# A minibinder against lysozyme, edit by edit

Our starting design was a 72-residue helical minibinder, modelled with its fourth helix and the preceding loop lying against a lysozyme from Gammaproteobacteria. The structures and binding outcomes here were all computed, and none was measured.

The target: MKHLNSAVKMLAAAGASALIMATAMIKPMEGVQYTPYTDVAGVQTVCYGHTGTDIISDKVYSQAECDELLESDLAAVKRMVDPMIHVDIPETTRAALYSFTFNVGIGSFSRSTLLKLLNKGEWYAACDQLKRWVYAAGKPWKGLMNRRDIERQVCLMQS

The starting binder: RRAFDEPLPDDPEELYRRLGPYLPGVSREQLVALRDSPRHREQLQIFYSFVESGFDGSRRAQRLARAFQRLF

Backbone model:
């Protein structure tokens, strides 16, 4: 994940949308699994963490199919997040919020202090809230600390 | 080398050292029981592969960790 912020910065300079930048962030932080697996709760998962009844259990998915599933899942994130943001924000900030919501879920995003501060116009303080979201299974995880730091840096980018 | 091919440690101390920090409340004995369980070995192997490959910030790793904790 080294230089991920530089890659996002180059995309922003090229005029890339928030969805394009979020995709570039999520892929290296999630990794890809081309063969579906079933978790301990019986939920099938494939590719970049796609779940659903559309998964074909014995199929090996192609990169193109994984990209389509991620695009569809991020489009759903966009549809849920955008109506909650009532202020103008940079596309880089929006991309970081898509990546964050993809990771923690819309429920957490909708109730977050981050969103409240953002809608008050407290842009820097809102982005800084990302540093708090580092817990999984009751413990801070190094991988979440690293991910939130990247998302915070992208959140604070101005293109 | 594929990240998914890193086998679960046979040594209980090594298994616990590698995965225990992600699964507070799961004892060494419980972790060994998961490794040796036909029902859970595959999922534990997948979780181990995510951790060892640097994807311990992924939502999939988080989901697996929570599911393992709920077993106990």
């Amino acid at each position: 994940m080294k230089h991920l912020n530089s890659a996002v910065k180059m995309l922003a300079a090229a005029g890339a949308s928030a969805l394009i930048m979020a995709t570039a962030m999520i892929k290296p932080m999630e990794g890809v699994q081309y063969t579906p697996y079933t978790d301990v709760a019986g939920v099938q998962t494939v590719c970049y963490g796609h779940t659903g009844t559309d998964i074909i259990s014995d199929k090996v998915y192609s990169q193109a199919e994984c990209d389509e599933l991620l695009e569809s899942d991020l489009a759903a994130v966009k549809r849920m997040v955008d109506p909650m943001i009532h202020v103008d924000i940079p596309e880089t900030t929006r991309a970081a919020l898509y990546s964050f919501t993809f990771n923690v879920g819309i429920g957490s995003f909708s109730r977050s202090t981050l969103l409240k501060l953002l809608n008050k116009g407290e842009w820097y303080a809102a982005c800084d809230q990302l540093k708090r979201w580092v817990y999984a299974a009751g413990k801070p995880w190094k991988g979440l600390m690293n991910r939130r730091d990247i998302e915070r840096q992208v959140c604070l980018m101005q293109s | 080398r594929r990240a998914f091919d890193e086998p679960l440690p046979d040594d209980p101390e090594e298994l616990y050292r590698r995965l225990g920090p992600y699964l507070p409340g799961v004892s060494r004995e419980q972790l060994v029981a998961l490794r040796d369980s036909p029902r859970h070995r595959e999922q534990l192997q997948i979780f181990y592969s995510f951790v060892e490959s640097g994807f311990d910030g992924s939502r999939r790793a988080q989901r697996l960790a929570r599911a393992f904790q709920r077993l106990f």

In the middle of the interface, binder residues Phe55 to Gln62 met the target around Glu30, Gly49 and Asn103, often through hydrogen bonds to its backbone. On one side, binder Tyr22, Phe47, Ala61 and Ala65 gathered around target Trp141. On the other, parts of the third and fourth helices rested on the target stretch from Tyr37 to Val40. This design was our first incumbent, the best so far, on which each new variant was built.

## 1. I46Q

We began in the third helix, where binder Ile46 lay against target Tyr37. The verdict on I46Q was reduced predicted binding, and the incumbent stayed.

Gln46 still reached Tyr37, although binder Leu64 lost contact with target Asp39. A polar amide was probably a poorer partner for the aromatic ring than a branched hydrocarbon.

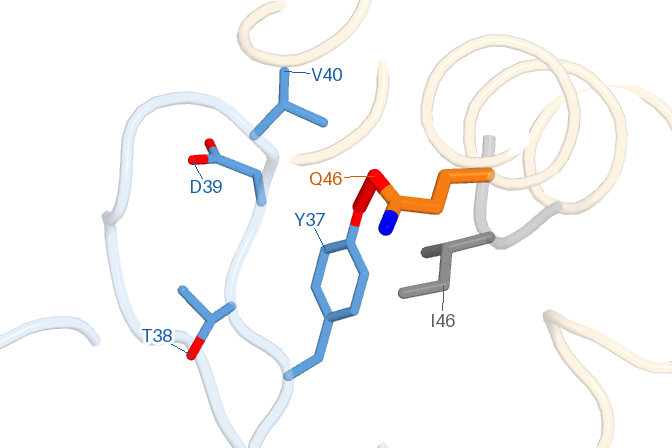
I46Q beside target Tyr37 and Asp39, with the old side chain gray, the new one orange and target residues blue. Each close-up shows one of several predicted models, with close polar atoms joined by dashes; the text counts only contacts that most of the models share.

## 2. Q62L

Binder Gln62, in the fourth helix, hydrogen-bonded to target Asn103 and nestled against Ala136, Trp141 and Leu144. Following Q62L, the complex showed greatly impaired predicted binding, and the edit was dropped.

The variant could not be placed reliably on the target. Leucine is close to glutamine in size, but its side chain cannot hydrogen-bond, which suggested that the link to Asn103 mattered.

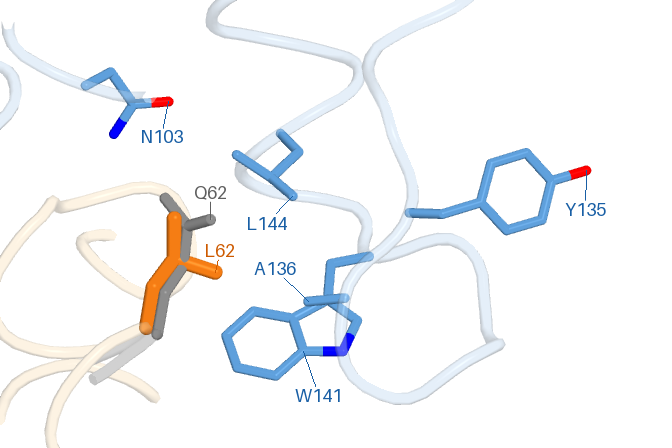
Q62L among target Asn103, Ala136, Trp141 and Leu144.

## 3. Q43K, G57Y and R60M

Binder Gln43, in the third helix, hydrogen-bonded to the backbone of target Thr38. The loop residue Gly57 used its own backbone to bond with target Asn103 and Arg147, while Arg60, in the fourth helix, bonded to the target backbone at Glu30, Gly31 and Cys47. This variant was predicted to be highly detrimental and was discarded.

No dependable binding arrangement emerged. Tyrosine may have crowded the loop, and methionine lacks arginine's hydrogen-bond donors, but we could not separate the edits.

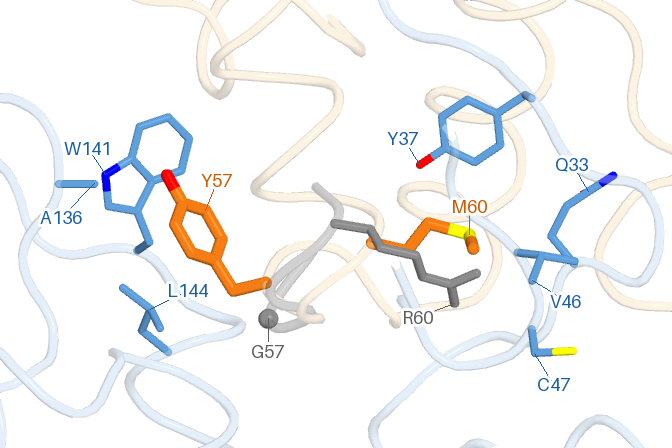
R60M and G57Y with target Gln33, Tyr37, Cys47 and Trp141.

## 4. Q43M, F55T and S58K

Besides its hydrogen bond, binder Gln43 touched target Asp39 and Val40. In the binder's loop, Phe55 covered target Glu30 and Gly31, and Ser58 also met Glu30. With these edits, the binder was expected to bind far less readily, so none was kept.

Its position on the target was uncertain. Losing the amide or the broad aromatic surface could have been responsible, and a lysine near acidic Glu30 evidently did not rescue the combination.

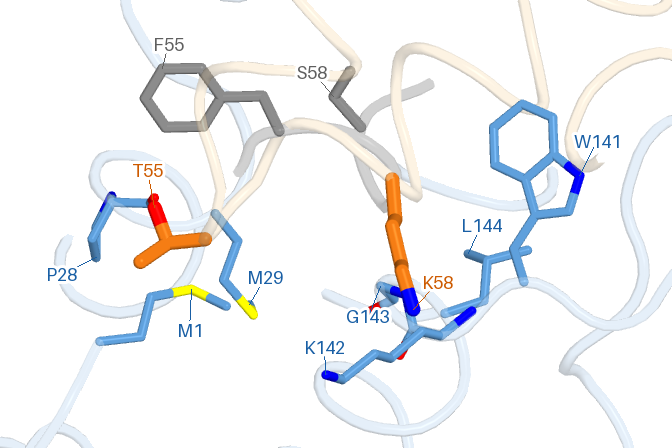
F55T and S58K laid onto the earlier design's pose, with target Pro28, Met29, Trp141 and Gly143.

## 5. R63K, F68Y and Q69M

These edits all fell in the binder's fourth helix. Arg63 only grazed target Asp39, Thr45, Gly49 and Thr51, Phe68 leaned on target Val40, and Gln69 hydrogen-bonded to the backbone of target Ala137. In this variant, the modelled association was weaker than in the incumbent, which remained.

The new contacts could not be trusted. Methionine could not have preserved the bond to Ala137, though either conservative edit might also have contributed.

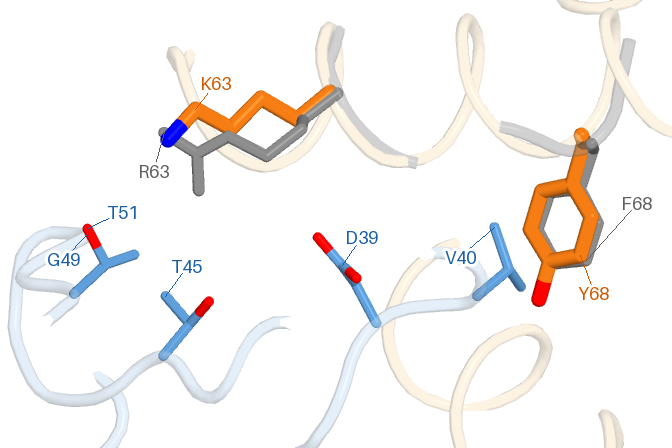
R63K and F68Y near target Asp39, Val40, Thr45 and Gly49.

## 6. Q43Y, F55V and R59H

Binder Gln43 bonded to target Thr38, and Phe55 lay over target Glu30 and Gly31. Arg59, at the start of the fourth helix, hydrogen-bonded to the backbone of target Gly49 and Phe102. The computed verdict was sharply reduced binding, and we kept the incumbent.

The complex had no clear geometry. Histidine, shorter and usually neutral, may have failed to match arginine's reach, but the other edits could share the blame.

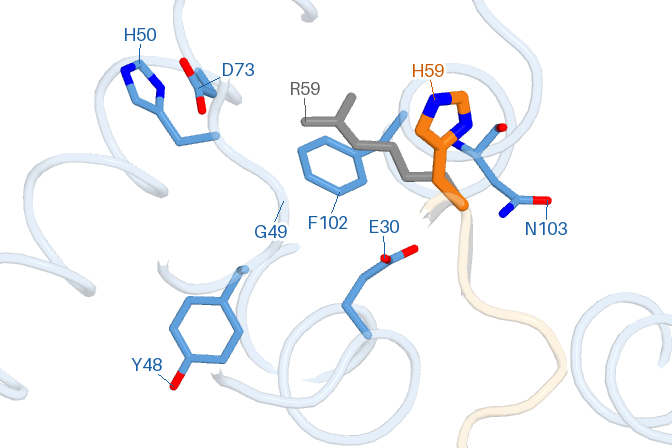
R59H among target Glu30, Gly49, Asp73 and Phe102.

## 7. Y22L

Over in the first helix, binder Tyr22 rested against target Trp141. Following Y22L, the complex showed impaired predicted binding, so tyrosine stayed.

Without a reliable placement, we could only infer a reason: a flat aromatic ring may have suited the tryptophan better than a shorter, branched side chain.

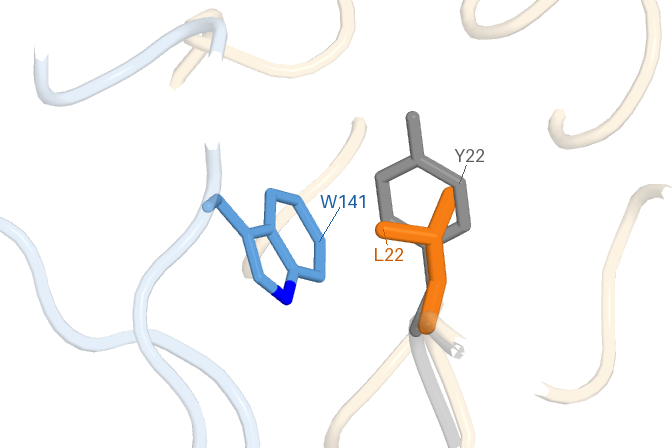
Y22L beside target Trp141.

## 8. H40V, I46Q and F50L

Binder His40, in a loop, touched target Val40. In the third helix, Ile46 lay against target Tyr37, which Phe50 merely brushed. This variant was predicted to be beneficial and became the incumbent, carrying all three edits forward.

The binder's new Val40 met the target's Val40, Gln46 stayed on Tyr37, and Leu50 made no consistent target contact. Binder Arg60 lost its bond to target Cys47, while binder Leu64 and Ala67 parted from target Asp39 and Val40, respectively.

Since I46Q alone had hurt, the gain probably came from H40V, F50L or both. Valine against valine is a plausible hydrophobic match, but the contacts did not clearly explain the result.

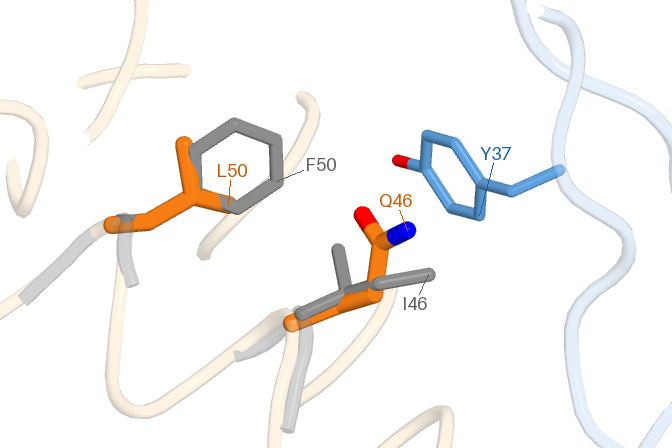
I46Q and F50L beside target Tyr37.

## 9. A65L

Binder Ala65 presented its methyl group from the fourth helix to target Trp141. Carrying A65L, the binder was expected to engage the target far less readily, and the edit was dropped.

Leu65 touched target Ala136 and Ala137 as well as Trp141. That tryptophan gained binder Asp56 as a neighbor but lost Ala61. The incumbent's N-terminal contacts also vanished: a backbone hydrogen bond from Arg1 to target Val32, and Arg2 against target Tyr34. The extra bulk probably shifted a close fit.

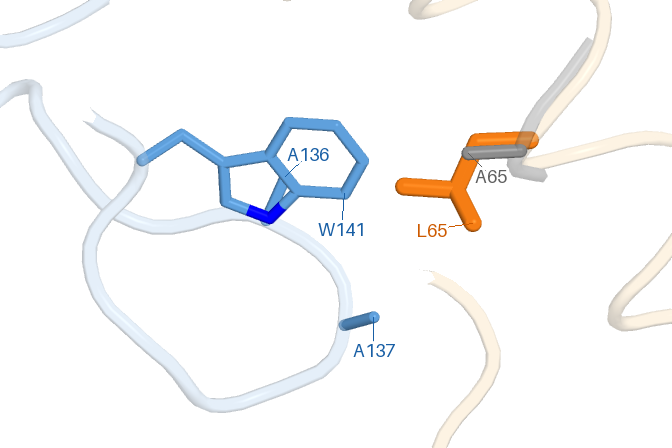
A65L with target Ala136, Ala137 and Trp141.

## 10. R59M

In the incumbent, Arg59 formed a salt bridge with target Asp73 alongside its bonds to the backbone of Gly49 and Phe102. In the R59M variant, predicted binding was much weaker than in the incumbent, so arginine stayed.

Met59 kept the backbone bond to target Glu30 and still touched Gly49 and Phe102, but the side chain's polar interactions were gone. Binder Arg60 traded a bond to target Gly31 for one to Gln33, binder Gln43 gained a bond to target Val40, and the N-terminal contacts were lost. The site apparently needed charge and hydrogen-bond donors as well as length.

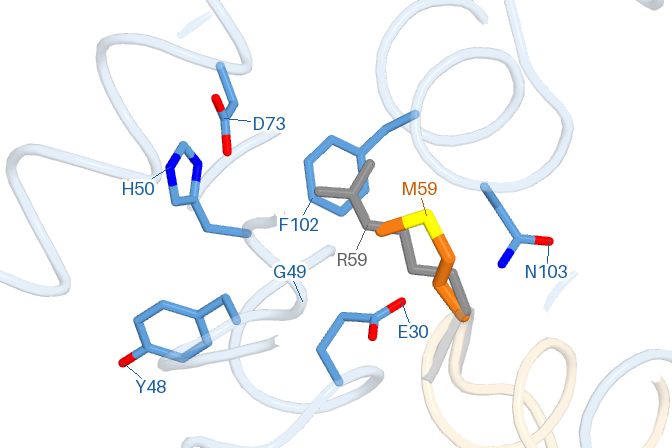
R59M among target Glu30, Gly49, Asp73 and Phe102.

## 11. P24Y, S58R and A61Y

The binder's loop residues Pro24 and Ser58 touched target Lys139 and Glu30, respectively, and Ala61, in the fourth helix, sat against target Trp141. The verdict on this set was a large fall in predicted binding, leaving the incumbent in place.

No convincing complex was obtained. Every edit put a large side chain where a small one already met the target, so crowding was plausible, though we could not say where.

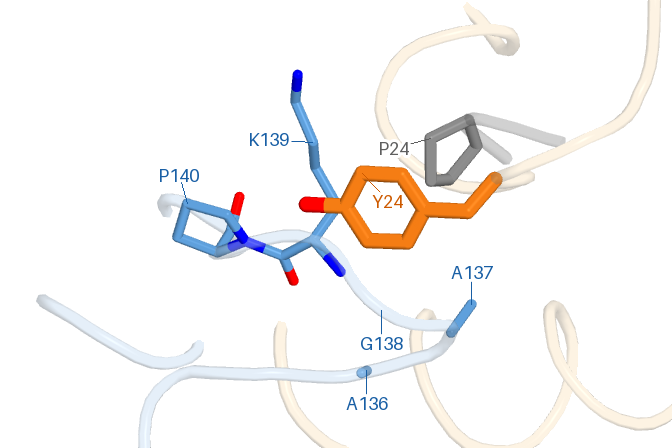
P24Y laid onto the earlier design's pose, near target Gly138, Lys139 and Pro140.

## 12. A61R

Here binder Ala61, against target Trp141, was changed alone. Following A61R, the complex showed severely impaired computed binding, and alanine was retained.

The binder found no well-defined seat. Arginine can stack favorably on tryptophan, but it needs space to do so, and this position probably offered too little.

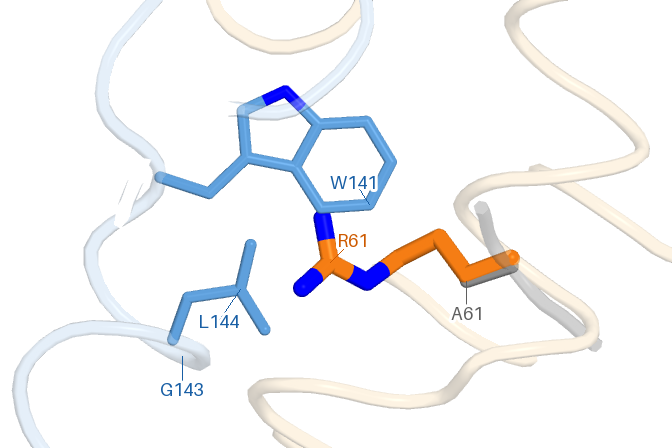
A61R laid onto the earlier design's pose, with target Trp141, Gly143 and Leu144.

## 13. Q62S

We returned to binder Gln62, with its bond to target Asn103 and its fit against Ala136, Trp141 and Leu144. Q62S was predicted to be strongly detrimental and was not kept.

Ser62 lost the hydrogen bond and only skimmed those hydrophobic neighbors. Binder Phe68 regained target Val40, but the N-terminal contacts disappeared. Taken with Q62L, this suggested that the site required both reach and a suitable polar tip.

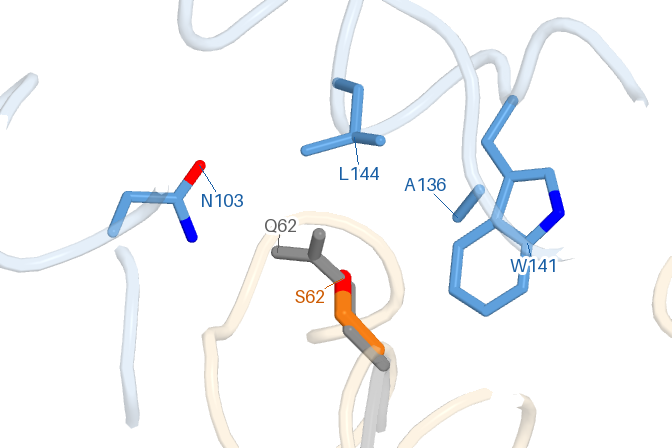
Q62S among target Asn103, Ala136, Trp141 and Leu144.

## 14. R60F

The incumbent's Arg60 hydrogen-bonded to the backbone of target Glu30 and Gly31 and ran alongside Tyr37, Thr45 and Gly49. With R60F, the binder was expected to bind much less readily, and the incumbent held.

Phe60 lay against target Gln33, Tyr37 and Thr45 without those bonds. Binder Arg63 gained a bond to Thr45, while the N-terminal contacts were again lost. Aromatic contact seemed a poor substitute for donors that could satisfy backbone carbonyls.

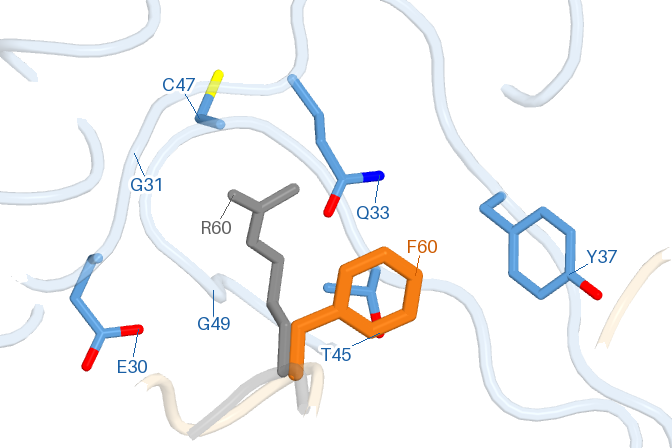
R60F with target Glu30, Gly31, Gln33, Tyr37 and Thr45.

## 15. Q46I

Binder Gln46 rested on target Tyr37, and this edit restored the original isoleucine. In the Q46I variant, the modelled association was stronger than in the incumbent, and it took over, retaining H40V and F50L.

Ile46 kept the Tyr37 contact, and binder Leu71 now reached target Val40. Isoleucine had beaten glutamine in two backgrounds, probably through better hydrophobic contact with the ring. I46Q thus appeared to have been a costly passenger in variant 8.

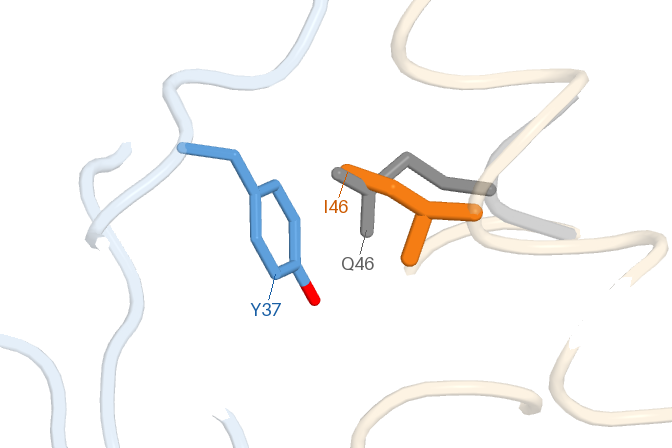
Q46I beside target Tyr37.

## 16. A61Y

Binder Ala61 still sat against target Trp141, and tyrosine was now tried there alone. The verdict on A61Y was greatly reduced predicted binding, and the edit was rejected.

No trustworthy arrangement resulted. Both a charged and an aromatic replacement had now failed here, pointing to size as the shared problem. This edit might also have been enough to sink variant 11.

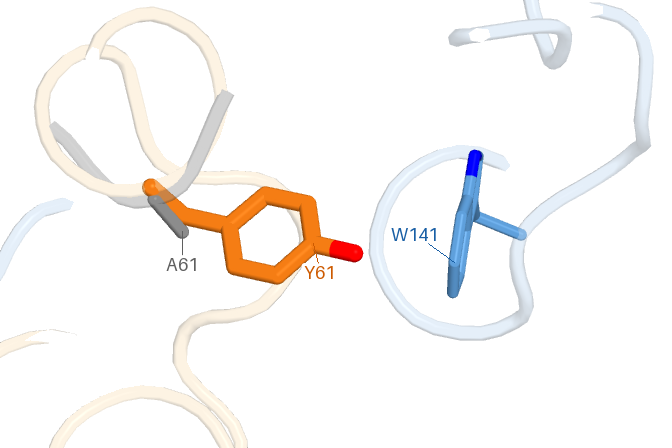
A61Y beside target Trp141.

## 17. V40Q, F55Q and Q62R

Binder Val40 touched target Val40, binder Phe55 covered target Met29, Glu30 and Gly31, and binder Gln62 bonded to target Asn103. Following these edits, the complex showed heavily impaired predicted binding, and none was carried forward.

Gln40 had no lasting target contact, and Gln55 exchanged the ring's contacts for a bond to the backbone of target Pro28. Arg62 bonded to the backbone of Asn103 but no longer fitted against Ala136, Trp141 and Leu144. Binder Arg59 lost its bonds with target Gly49 and Asp73, and binder Arg1 its bond with target Val32. The new hydrogen bonds apparently could not repay these losses, although no single edit could be blamed.

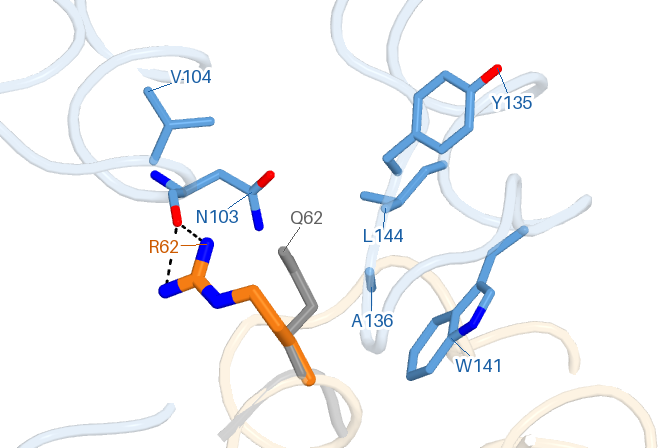
Q62R among target Asn103, Ala136, Trp141 and Leu144.

## What the predictions favored

The best design was variant 15, with far better predicted binding than the start and a confidently modelled interface. It differed from the start only by H40V and F50L, which were never tested separately.

Its sequence: RRAFDEPLPDDPEELYRRLGPYLPGVSREQLVALRDSPRVREQLQIFYSLVESGFDGSRRAQRLARAFQRLF

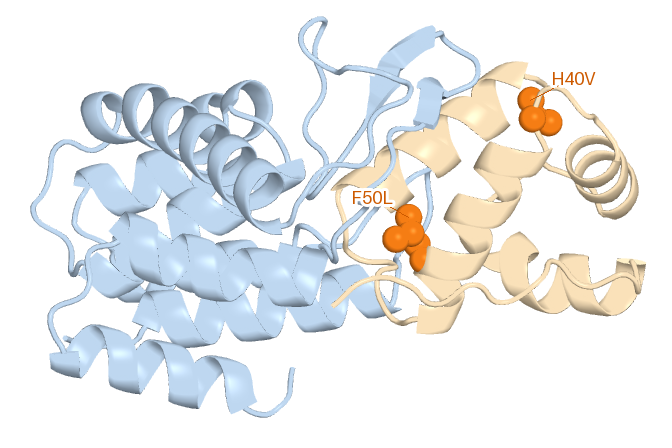
The final complex, with the target pale blue, the binder pale orange and the side chains changed by H40V and F50L as orange spheres.

At the center, the predictions favored long, polar binder side chains: Arg59 reaching target Asp73 and the backbone of Gly49 and Phe102, Arg60 bonding to the backbone of target Glu30 and Gly31, and Gln62 reaching target Asn103. Hydrophobic replacements at each position were very costly, as was shortening Gln62.

Around target Trp141, they favored an aromatic ring at binder position 22 and small side chains at 61 and 65. Along target Tyr37 to Val40, they preferred hydrophobic binder Ile46, together with the Val40 and Leu50 pair. Binder Gln43, Phe55, Gly57 and Ser58 seemed best left alone, though they were only changed in combinations.

Above all, the predictions favored avoiding added bulk against Trp141, and keeping the central hydrogen bonds even where a hydrophobic side chain could fill the same space.